Fitting a minibinder to a SigE sigma factor

How can a small protein cover an oily surface that has charges all around it? On this SigE family RNA polymerase sigma factor from Nocardioides, the site is a mostly helical patch of leucines and aromatic rings bordered by both acidic and basic side chains. A binder must bury the nonpolar part without leaving those charges cut off from water or a partner.

The target sequence: MPDSPSTDEDFTAFVAARSPALYRSAWLLTTSAPAAEDLVQSALAKAYVHWRKVQAADDPAAYVHGIVLKTFLSERRRRSSGEIPVDATPDRPSTDRDPTERLALMAALRMLAPLDRAVVVLRYWEDRSVEATAHALRLSPAAVKNRAMRALARLRQTLTDPELHELASTEARHDTH

The starting binder, 64 residues in three helices: MSKKVEKLRKELFDEIIEFKRENGPEVAFEAFRLLLLLLSASNEEKIEKVRKEFEELKKRYERR

A model of the two together, with the target as the first chain:
């Protein structure tokens, strides 16, 4: 029967199907595995509380993804409101054998301001249009383009490819495809 | 040179996006990195390096 007490089973199946993608987006946004796990866990808790709304959405996965993004930006706004960070334990055990390129990518993303990083992740990781990115971040399309250009210029320096500067300049001139 | 470079970039960009979309999250990270490198490429030689890395990525994923 569709109204039996299987709501937890439906949610569990959703989590199993969606958590890896949510975690990868959260990891790129936070540049920290513990922070990404906390972010995803927080977003899934909200999704559980509002499970009927999530199921009723045209795209439940996109709905929960929006919760992740909103939670990330909300936390960053609070931090930038004037508090001095007191946690000075910088260490993370990044001892992976294969992921030198992954570590370089994460270091490069960490150098971006949170909103610029969100623009890059939405535009190029999640493959969203300029308009969809602008809507999700409450930015103008022009601001999205400008932030993306600036972010790519910075990523070029940390990904050890000086031609990123030329590409970013070319993209600013070539609005044409 | 600039028009040829833009055509090559666009072709590879579309291939990487499609690959990332079709193959799930385990390889998407590497595809994302390649996409960022492609956006930085200023000439045909750099784009060909990204294409070589992309072909290697596809081979690794197929072995799994």
């Amino acid at each position: 029967m569709p109204d039996s007490p299987s709501t937890d089973e439906d949610f569990t199946a959703f989590v199993a199907a969606r958590s890896p993608a949510l975690y990868r987006s959260a990891w790129l946004l936070t540049t920290s595995a513990p922070a990404a796990e906390d972010l995803v866990q927080s977003a899934l808790a909200k999704a559980y509380v509002h499970w009927r709304k999530v199921q009723a959405a045209d795209d439940p996965a996109a709905y929960v993804h929006g919760i992740v993004l909103k939670t990330f930006l909300s936390e960053r706004r609070r931090r930038s409101s004037g508090e001095i960070p007191v946690d000075a334990t910088p260490d993370r055990p990044s001892t992976d054998r294969d992921p030198t390129e992954r570590l370089a990518l994460m270091a490069a993303l960490r150098m971006l301001a949170p909103l610029d990083r969100a623009v890059v992740v939405l535009r190029y990781w999640e493959d969203r249009s300029v308009e969809a990115t602008a809507h999700a971040l409450r930015l103008s399309p022009a601001a999205v383009k400008n932030r993306a250009m600036r972010a790519l210029a910075r990523l070029r320096q940390t990904l050890t490819d000086p031609e990123l500067h030329e590409l970013a300049s070319t993209e600013a001139r070539h609005d044409t495809h | 040179m600039s028009k040829k470079v833009e055509k090559l970039r666009k072709e590879l960009f579309d291939e990487i996006i499609e690959f990332k979309r079709e193959n799930g999250p385990e390889v998407a990270f590497e595809a994302f990195r390649l996409l960022l490198l492609l956006l930085s490429a200023s000439n045909e030689e750099k784009i060909e390096k990204v294409r070589k890395e992309f072909e290697e990525l596809k081979k690794r994923y197929e072995r799994r």

All structures and binding effects here are computed predictions, and none is an experimental finding. Each variant is compared with the working design, the best so far, and every swap is in the binder.

What does Lys20Leu do in the first helix?

Result: It ranks worse in the prediction. Lys20 lies against the target's Trp125 and hydrogen-bonds to its backbone, whereas the variant has no reliable docked position. Leucine cannot make that side-chain bond, which may explain the loss.

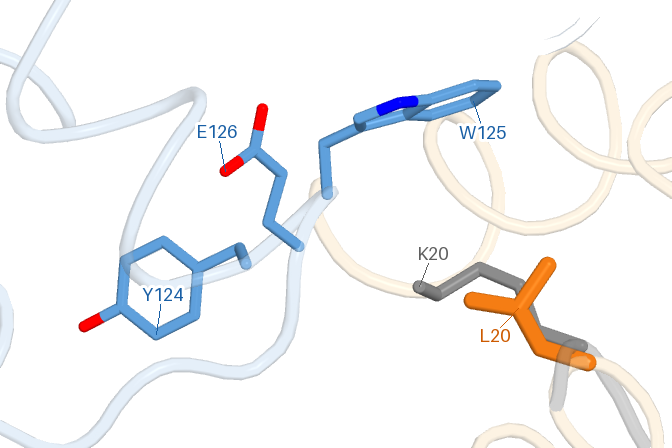
Lys20Leu overlaid on the earlier pose near target Tyr124, Trp125 and Glu126, with the old side chain gray, the new one orange and target residues blue. Dashes in these pictures mark polar contacts in a single prediction; a bond that most other predictions lack is treated as absent in the text.

How does Glu26Arg/Phe32Trp fare in the second helix?

Result: The pair comes out behind in the prediction. Glu26 only grazes target Arg24, while Phe32 nestles against target Leu28, Tyr124 and Trp125. After the swaps, the binder's placement is uncertain. The larger ring may not fit, or the new arginine may repel Arg24.

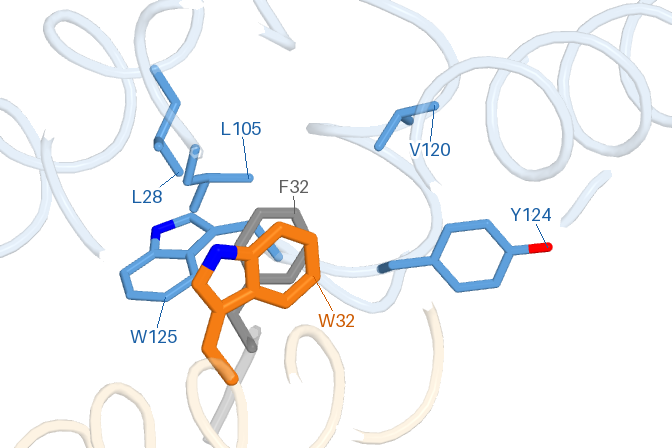
Phe32Trp among target Leu28, Leu105, Val120, Tyr124 and Trp125.

What follows from Phe13Lys in the first helix?

Result: It is predicted to be highly advantageous and becomes the working design. Neither side chain touches the target consistently, so the effect looks indirect. The binder shifts: its Phe29 reaches target Arg24 and leaves Met106, and its Leu36 meets target Tyr124. These changes alone do not explain so large a gain.

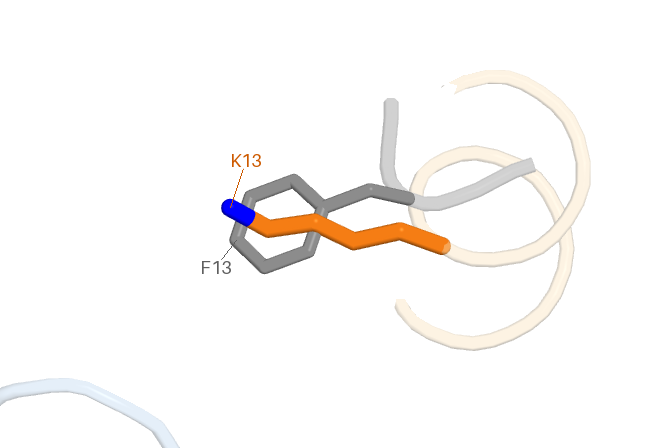
Phe13Lys, with no target residue near enough to draw.

What happens with Phe32Tyr/Arg33Glu in the second helix?

Result: This variant ranks worse. Tyr32 keeps most of the ring's packing but loses target Leu105. Arg33 has a salt bridge to target Glu101, whereas Glu33 pairs with target Arg102 and touches Leu105. The binder moves, and its Leu36 trades target Leu155 for Val120. Either the added hydroxyl or the reversed charge could be responsible.

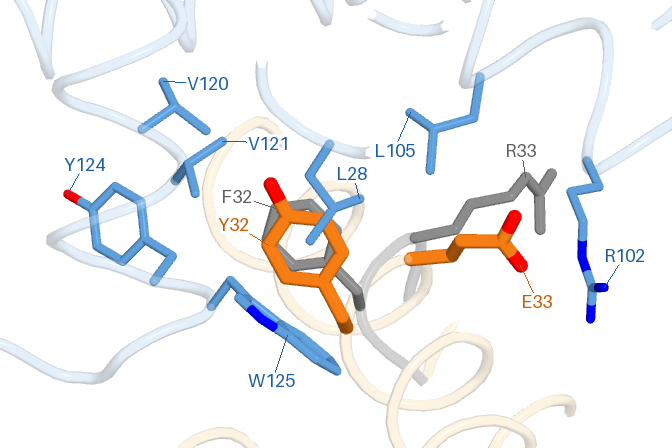
Phe32Tyr/Arg33Glu with target residues including Leu28, Arg102, Leu105, Tyr124 and Trp125.

How does the third helix respond to Lys46Gln/Lys49Glu?

Result: The pair comes out ahead in the prediction, and both swaps are kept. Neither lysine has a lasting target contact, nor does Glu49, but Gln46 rests against target Arg156. That arginine also gains hydrogen bonds to the binder's Ser40 and Leu37 backbone, and binder Phe29 regains target Met106. Removing positive charge plausibly lets Arg156 settle closer.

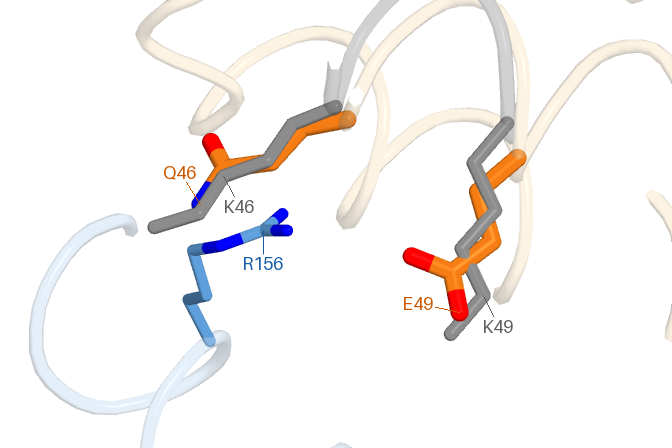
Lys46Gln/Lys49Glu with target Arg156.

What about Phe29Tyr/Arg33Asn, along the second helix?

Result: The prediction puts it far behind. Phe29 fits among target Arg24, Trp27, Leu28, Arg102, Met106 and Trp125, and Tyr29 loses Arg102 and Met106. Arg33 lies along target Glu101 and Leu159, which the short Asn33 hardly reaches. Both positions lose packing, so both may contribute.

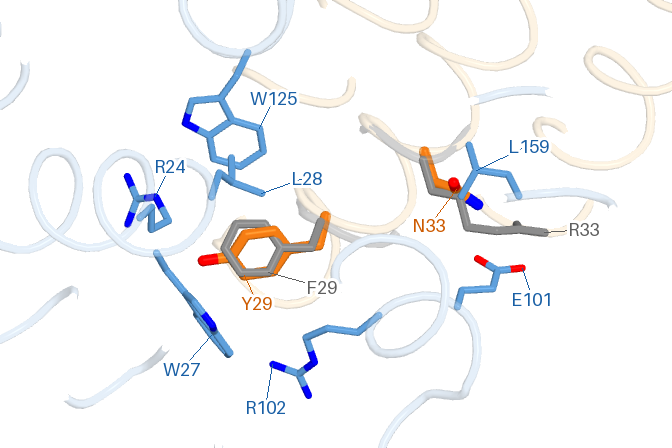
Phe29Tyr/Arg33Asn with target Arg24, Trp27, Leu28, Glu101, Arg102, Trp125 and Leu159.

What is the effect of Arg33Gln/Leu37Asn on the same helix?

Result: It is predicted to be very damaging. Both original side chains cover target Leu159, and both amides merely brush it. Gln33 also has little contact with target Glu101, while target Arg156 loses its bond to the backbone at binder position 37 and its contact with binder Gln46. Shorter polar groups seem a poor cover for a leucine.

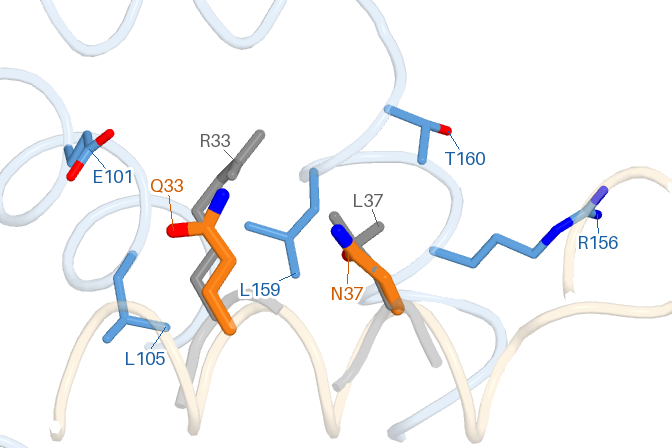
Arg33Gln/Leu37Asn near target Glu101, Leu105, Arg156, Leu159 and Thr160.

How does Glu26Met/Ser40Ala/Ala41Leu do, in the second helix and the following loop?

Result: The combination ranks worse. Met26 adds packing on target Trp27 and Arg102, and Leu41 on Arg156, where the old residues make at most glancing contact. Ala40, however, lacks the hydroxyl that bonds to Arg156, and that arginine also parts from the binder's Leu37 backbone and Gln46. The extra nonpolar contact apparently fails to repay these losses.

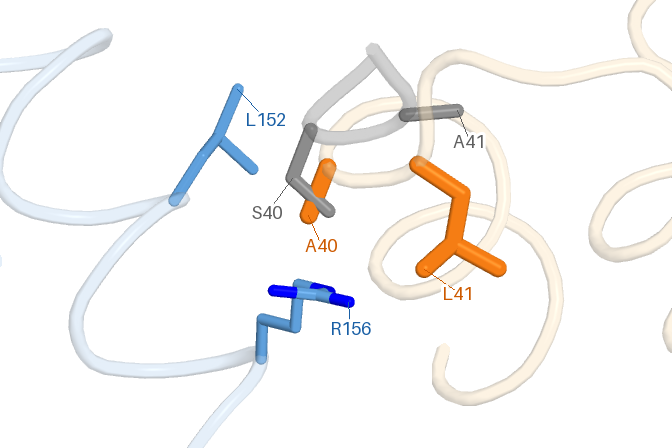
Ser40Ala/Ala41Leu beside target Leu152 and Arg156.

Where does Val5Ala/Ile17Lys/Arg60Lys, in the outer helices, leave the design?

Result: It comes out ahead in the prediction and becomes the working design. Ile17 has no regular partner by this stage, but Lys17 forms a salt bridge with Asp127 in a target loop. Positions 5 and 60 stay off the interface. The charge pair is the likeliest reason, although it is not tested alone.

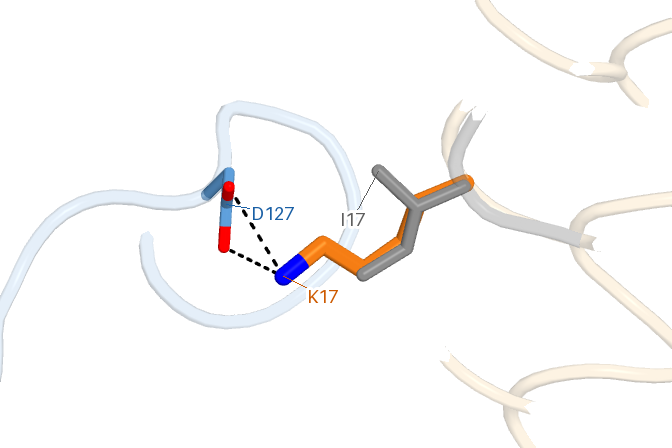
Ile17Lys with target Asp127.

What does Glu15Leu/Leu35Tyr bring to the first two helices?

Result: It ranks worse. Position 15 has no stable target contact either way, and Tyr35 leans on target Tyr124 just as Leu35 does. The contacts do not explain the drop.

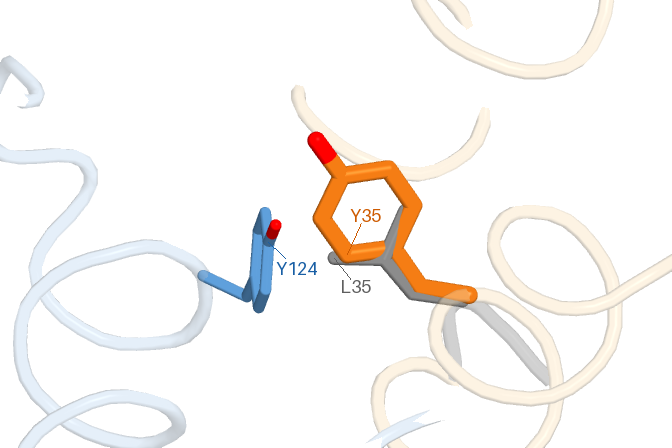
Leu35Tyr beside target Tyr124.

And Glu15Leu/Arg33Lys/Asn43Thr, spread over two helices and a loop?

Result: This variant falls behind in the prediction. Lys33 preserves the salt bridge to target Glu101 and the packing on Leu159, and positions 15 and 43 remain out of contact. In the first helix, Lys13 replaces Lys17 as the partner of target Asp127, Ile16 meets target Trp125, and Arg9 comes near the like-charged target Arg123. Glu15Leu appears in both this setback and the previous one, making it a suspect.

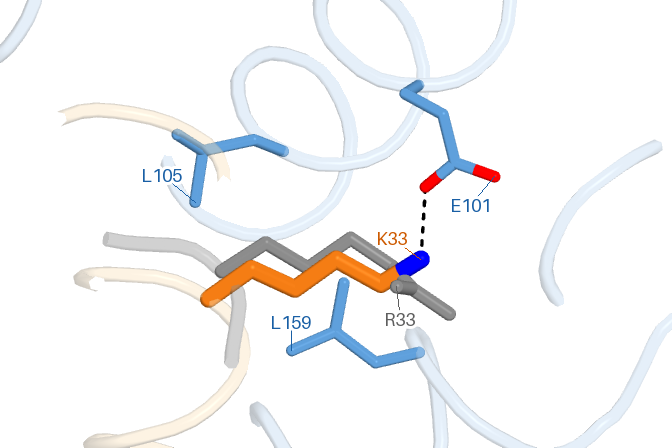
Arg33Lys with target Glu101, Leu105 and Leu159.

What happens with Ser40Tyr/Ala41Tyr at the end of the second helix?

Result: The pair ranks far worse. Tyr40 keeps the packing on target Leu152 and Arg156 and adds Ala153, but loses serine's hydrogen bond. Tyr41, like the alanine, only skims Arg156. The binder's Leu37 backbone and Gln46 again lose that arginine, suggesting that bulk here disrupts its polar surroundings.

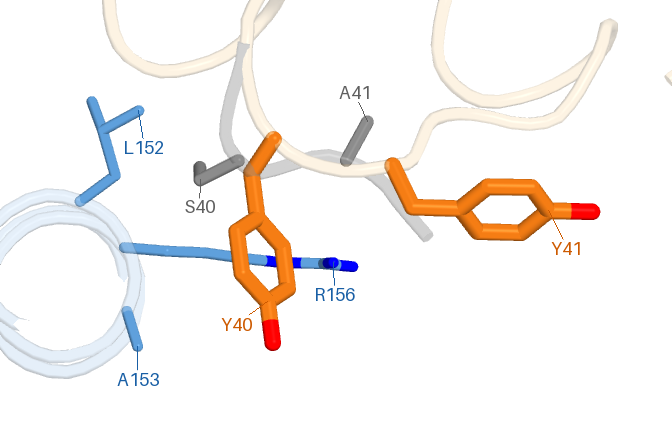
Ser40Tyr/Ala41Tyr near target Leu152, Ala153 and Arg156.

How does Arg9Ala/Glu30Gln/Leu35Tyr compare, across the first two helices?

Result: It is predicted to be tolerated, with no real gain, so the working design stays. Position 9 makes no persistent contact, Gln30 touches target Glu101 as Glu30 does, and Tyr35 remains on target Tyr124. Binder Arg33 picks up target Leu105. Tolerance of Tyr35 here points further toward Glu15Leu as the earlier liability.

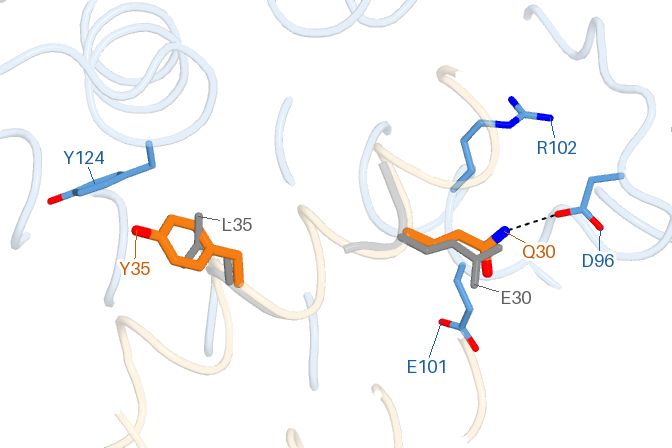
Glu30Gln/Leu35Tyr with target Asp96, Glu101, Arg102 and Tyr124.

What does Lys20Ser do in the first helix?

Result: It comes out far behind in the prediction. Serine scarcely touches target Trp125, losing both lysine's packing and its bond to the backbone. The binder slides, so its Phe29 leaves target Arg24 and Trp125 for Leu109, and its Leu36 leaves Tyr124. Taken with the leucine variant, this suggests that position 20 needs both reach and a hydrogen-bond donor.

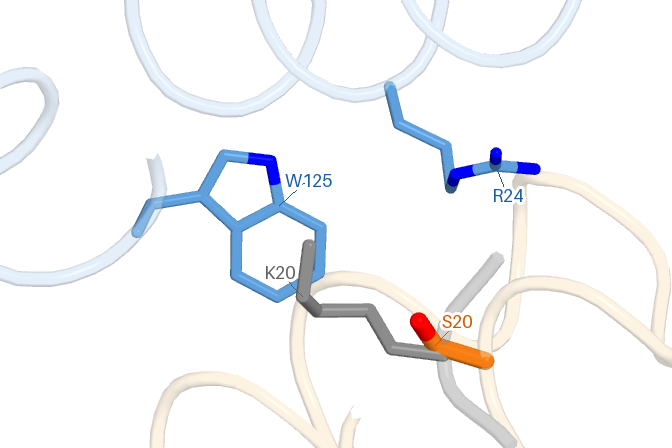
Lys20Ser near target Arg24 and Trp125, with the old binder overlaid on the new pose.

How does Arg33Lys behave alone in the second helix?

Result: It ranks about level and is not adopted. Like arginine, lysine pairs with target Glu101 and lays its carbon chain on Leu159. A long, positive side chain appears sufficient, so this swap probably did not cause the setback alongside Glu15Leu and Asn43Thr.

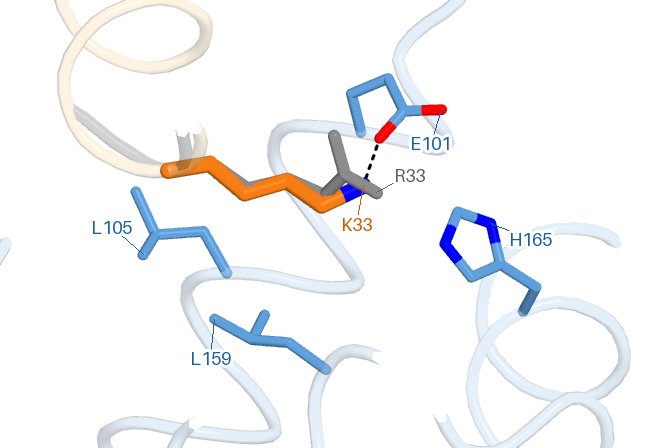
Arg33Lys near target Glu101, Leu105, Leu159 and His165.

What comes of Glu30Gln/Leu35Tyr/Glu56Arg, in the second and third helices?

Result: The prediction is essentially unchanged, and the working design stands. Gln30 has only faint contact with target Asp96 and Glu101, Tyr35 keeps target Tyr124, and position 56 stays clear of the target. Binder Lys20 gains a hydrogen bond to the Tyr124 backbone without evident benefit.

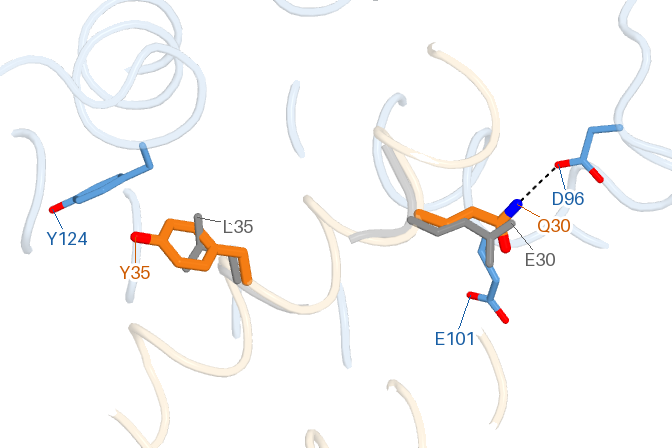
Glu30Gln/Leu35Tyr beside target Asp96, Glu101 and Tyr124.

How does the second helix take Glu30Tyr/Phe32Lys/Arg33Asp?

Result: The combination is predicted to be severely damaging. The binder docks differently, and Tyr30 loses the contact with target Glu101. Lys32 keeps Trp125 but gives up target Leu28, Leu105 and Tyr124. Asp33 abandons target Glu101 and Leu159 for salt bridges to Arg24 and Arg102. Those new charge pairs seem unable to replace the lost nonpolar packing.

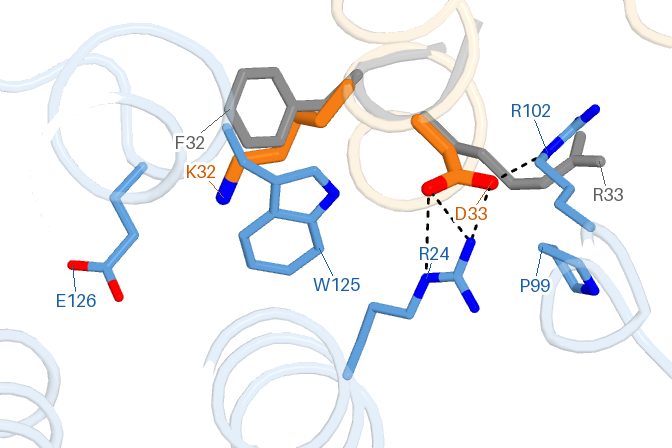
Phe32Lys/Arg33Asp near target Arg24, Pro99, Arg102, Trp125 and Glu126, with the old binder overlaid on the new pose.

The best design overall carries Val5Ala/Phe13Lys/Ile17Lys/Lys46Gln/Lys49Glu/Arg60Lys. It is predicted to rank far better than the start, with a confidently modelled interface.

Its sequence: MSKKAEKLRKELKDEIKEFKRENGPEVAFEAFRLLLLLLSASNEEQIEEVRKEFEELKKKYERR

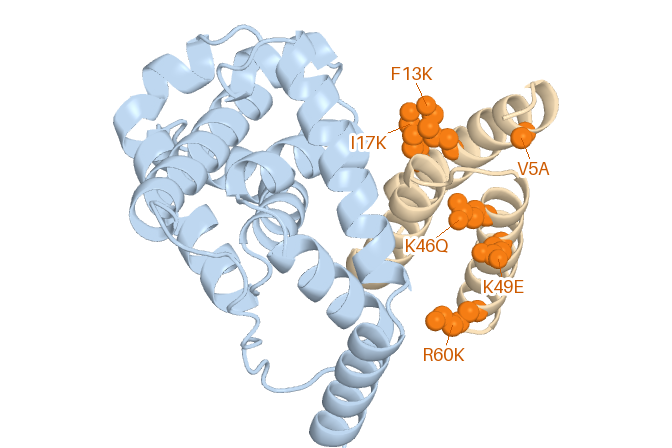
The final complex, with the target pale blue, the binder pale orange and the side chains changed from the start as orange spheres.

For this target, the predictions favor a nonpolar second helix held by polar contacts at its edges. Binder Phe29 and Phe32 cover target Leu28, Leu105 and Trp125, while Leu35, Leu36, Leu37 and Leu39 extend the cover over target Tyr124, Leu152, Leu155 and Leu159. Position 33 suits arginine or lysine, with a charge for target Glu101 and a long chain for Leu159. Lysine at 20 serves the target's Trp125 backbone, and lysine at 17 its Asp127. Target Arg156 is best met by a small hydroxyl at binder position 40, the backbone at 37 and a neutral glutamine at 46. Away from direct contact, lysine is strongly favored over phenylalanine at 13, and positions 30 and 35 appear to accept glutamine and tyrosine respectively.

The predictions argue against leucine or serine at binder position 20. Judging from combined swaps, they also discourage replacing either central phenylalanine, placing amides or acids at 33, asparagine at 37 or leucine at 15, and losing the serine at 40 or crowding position 41. All the improvements come from the outer helices, with the second helix's sequence left intact.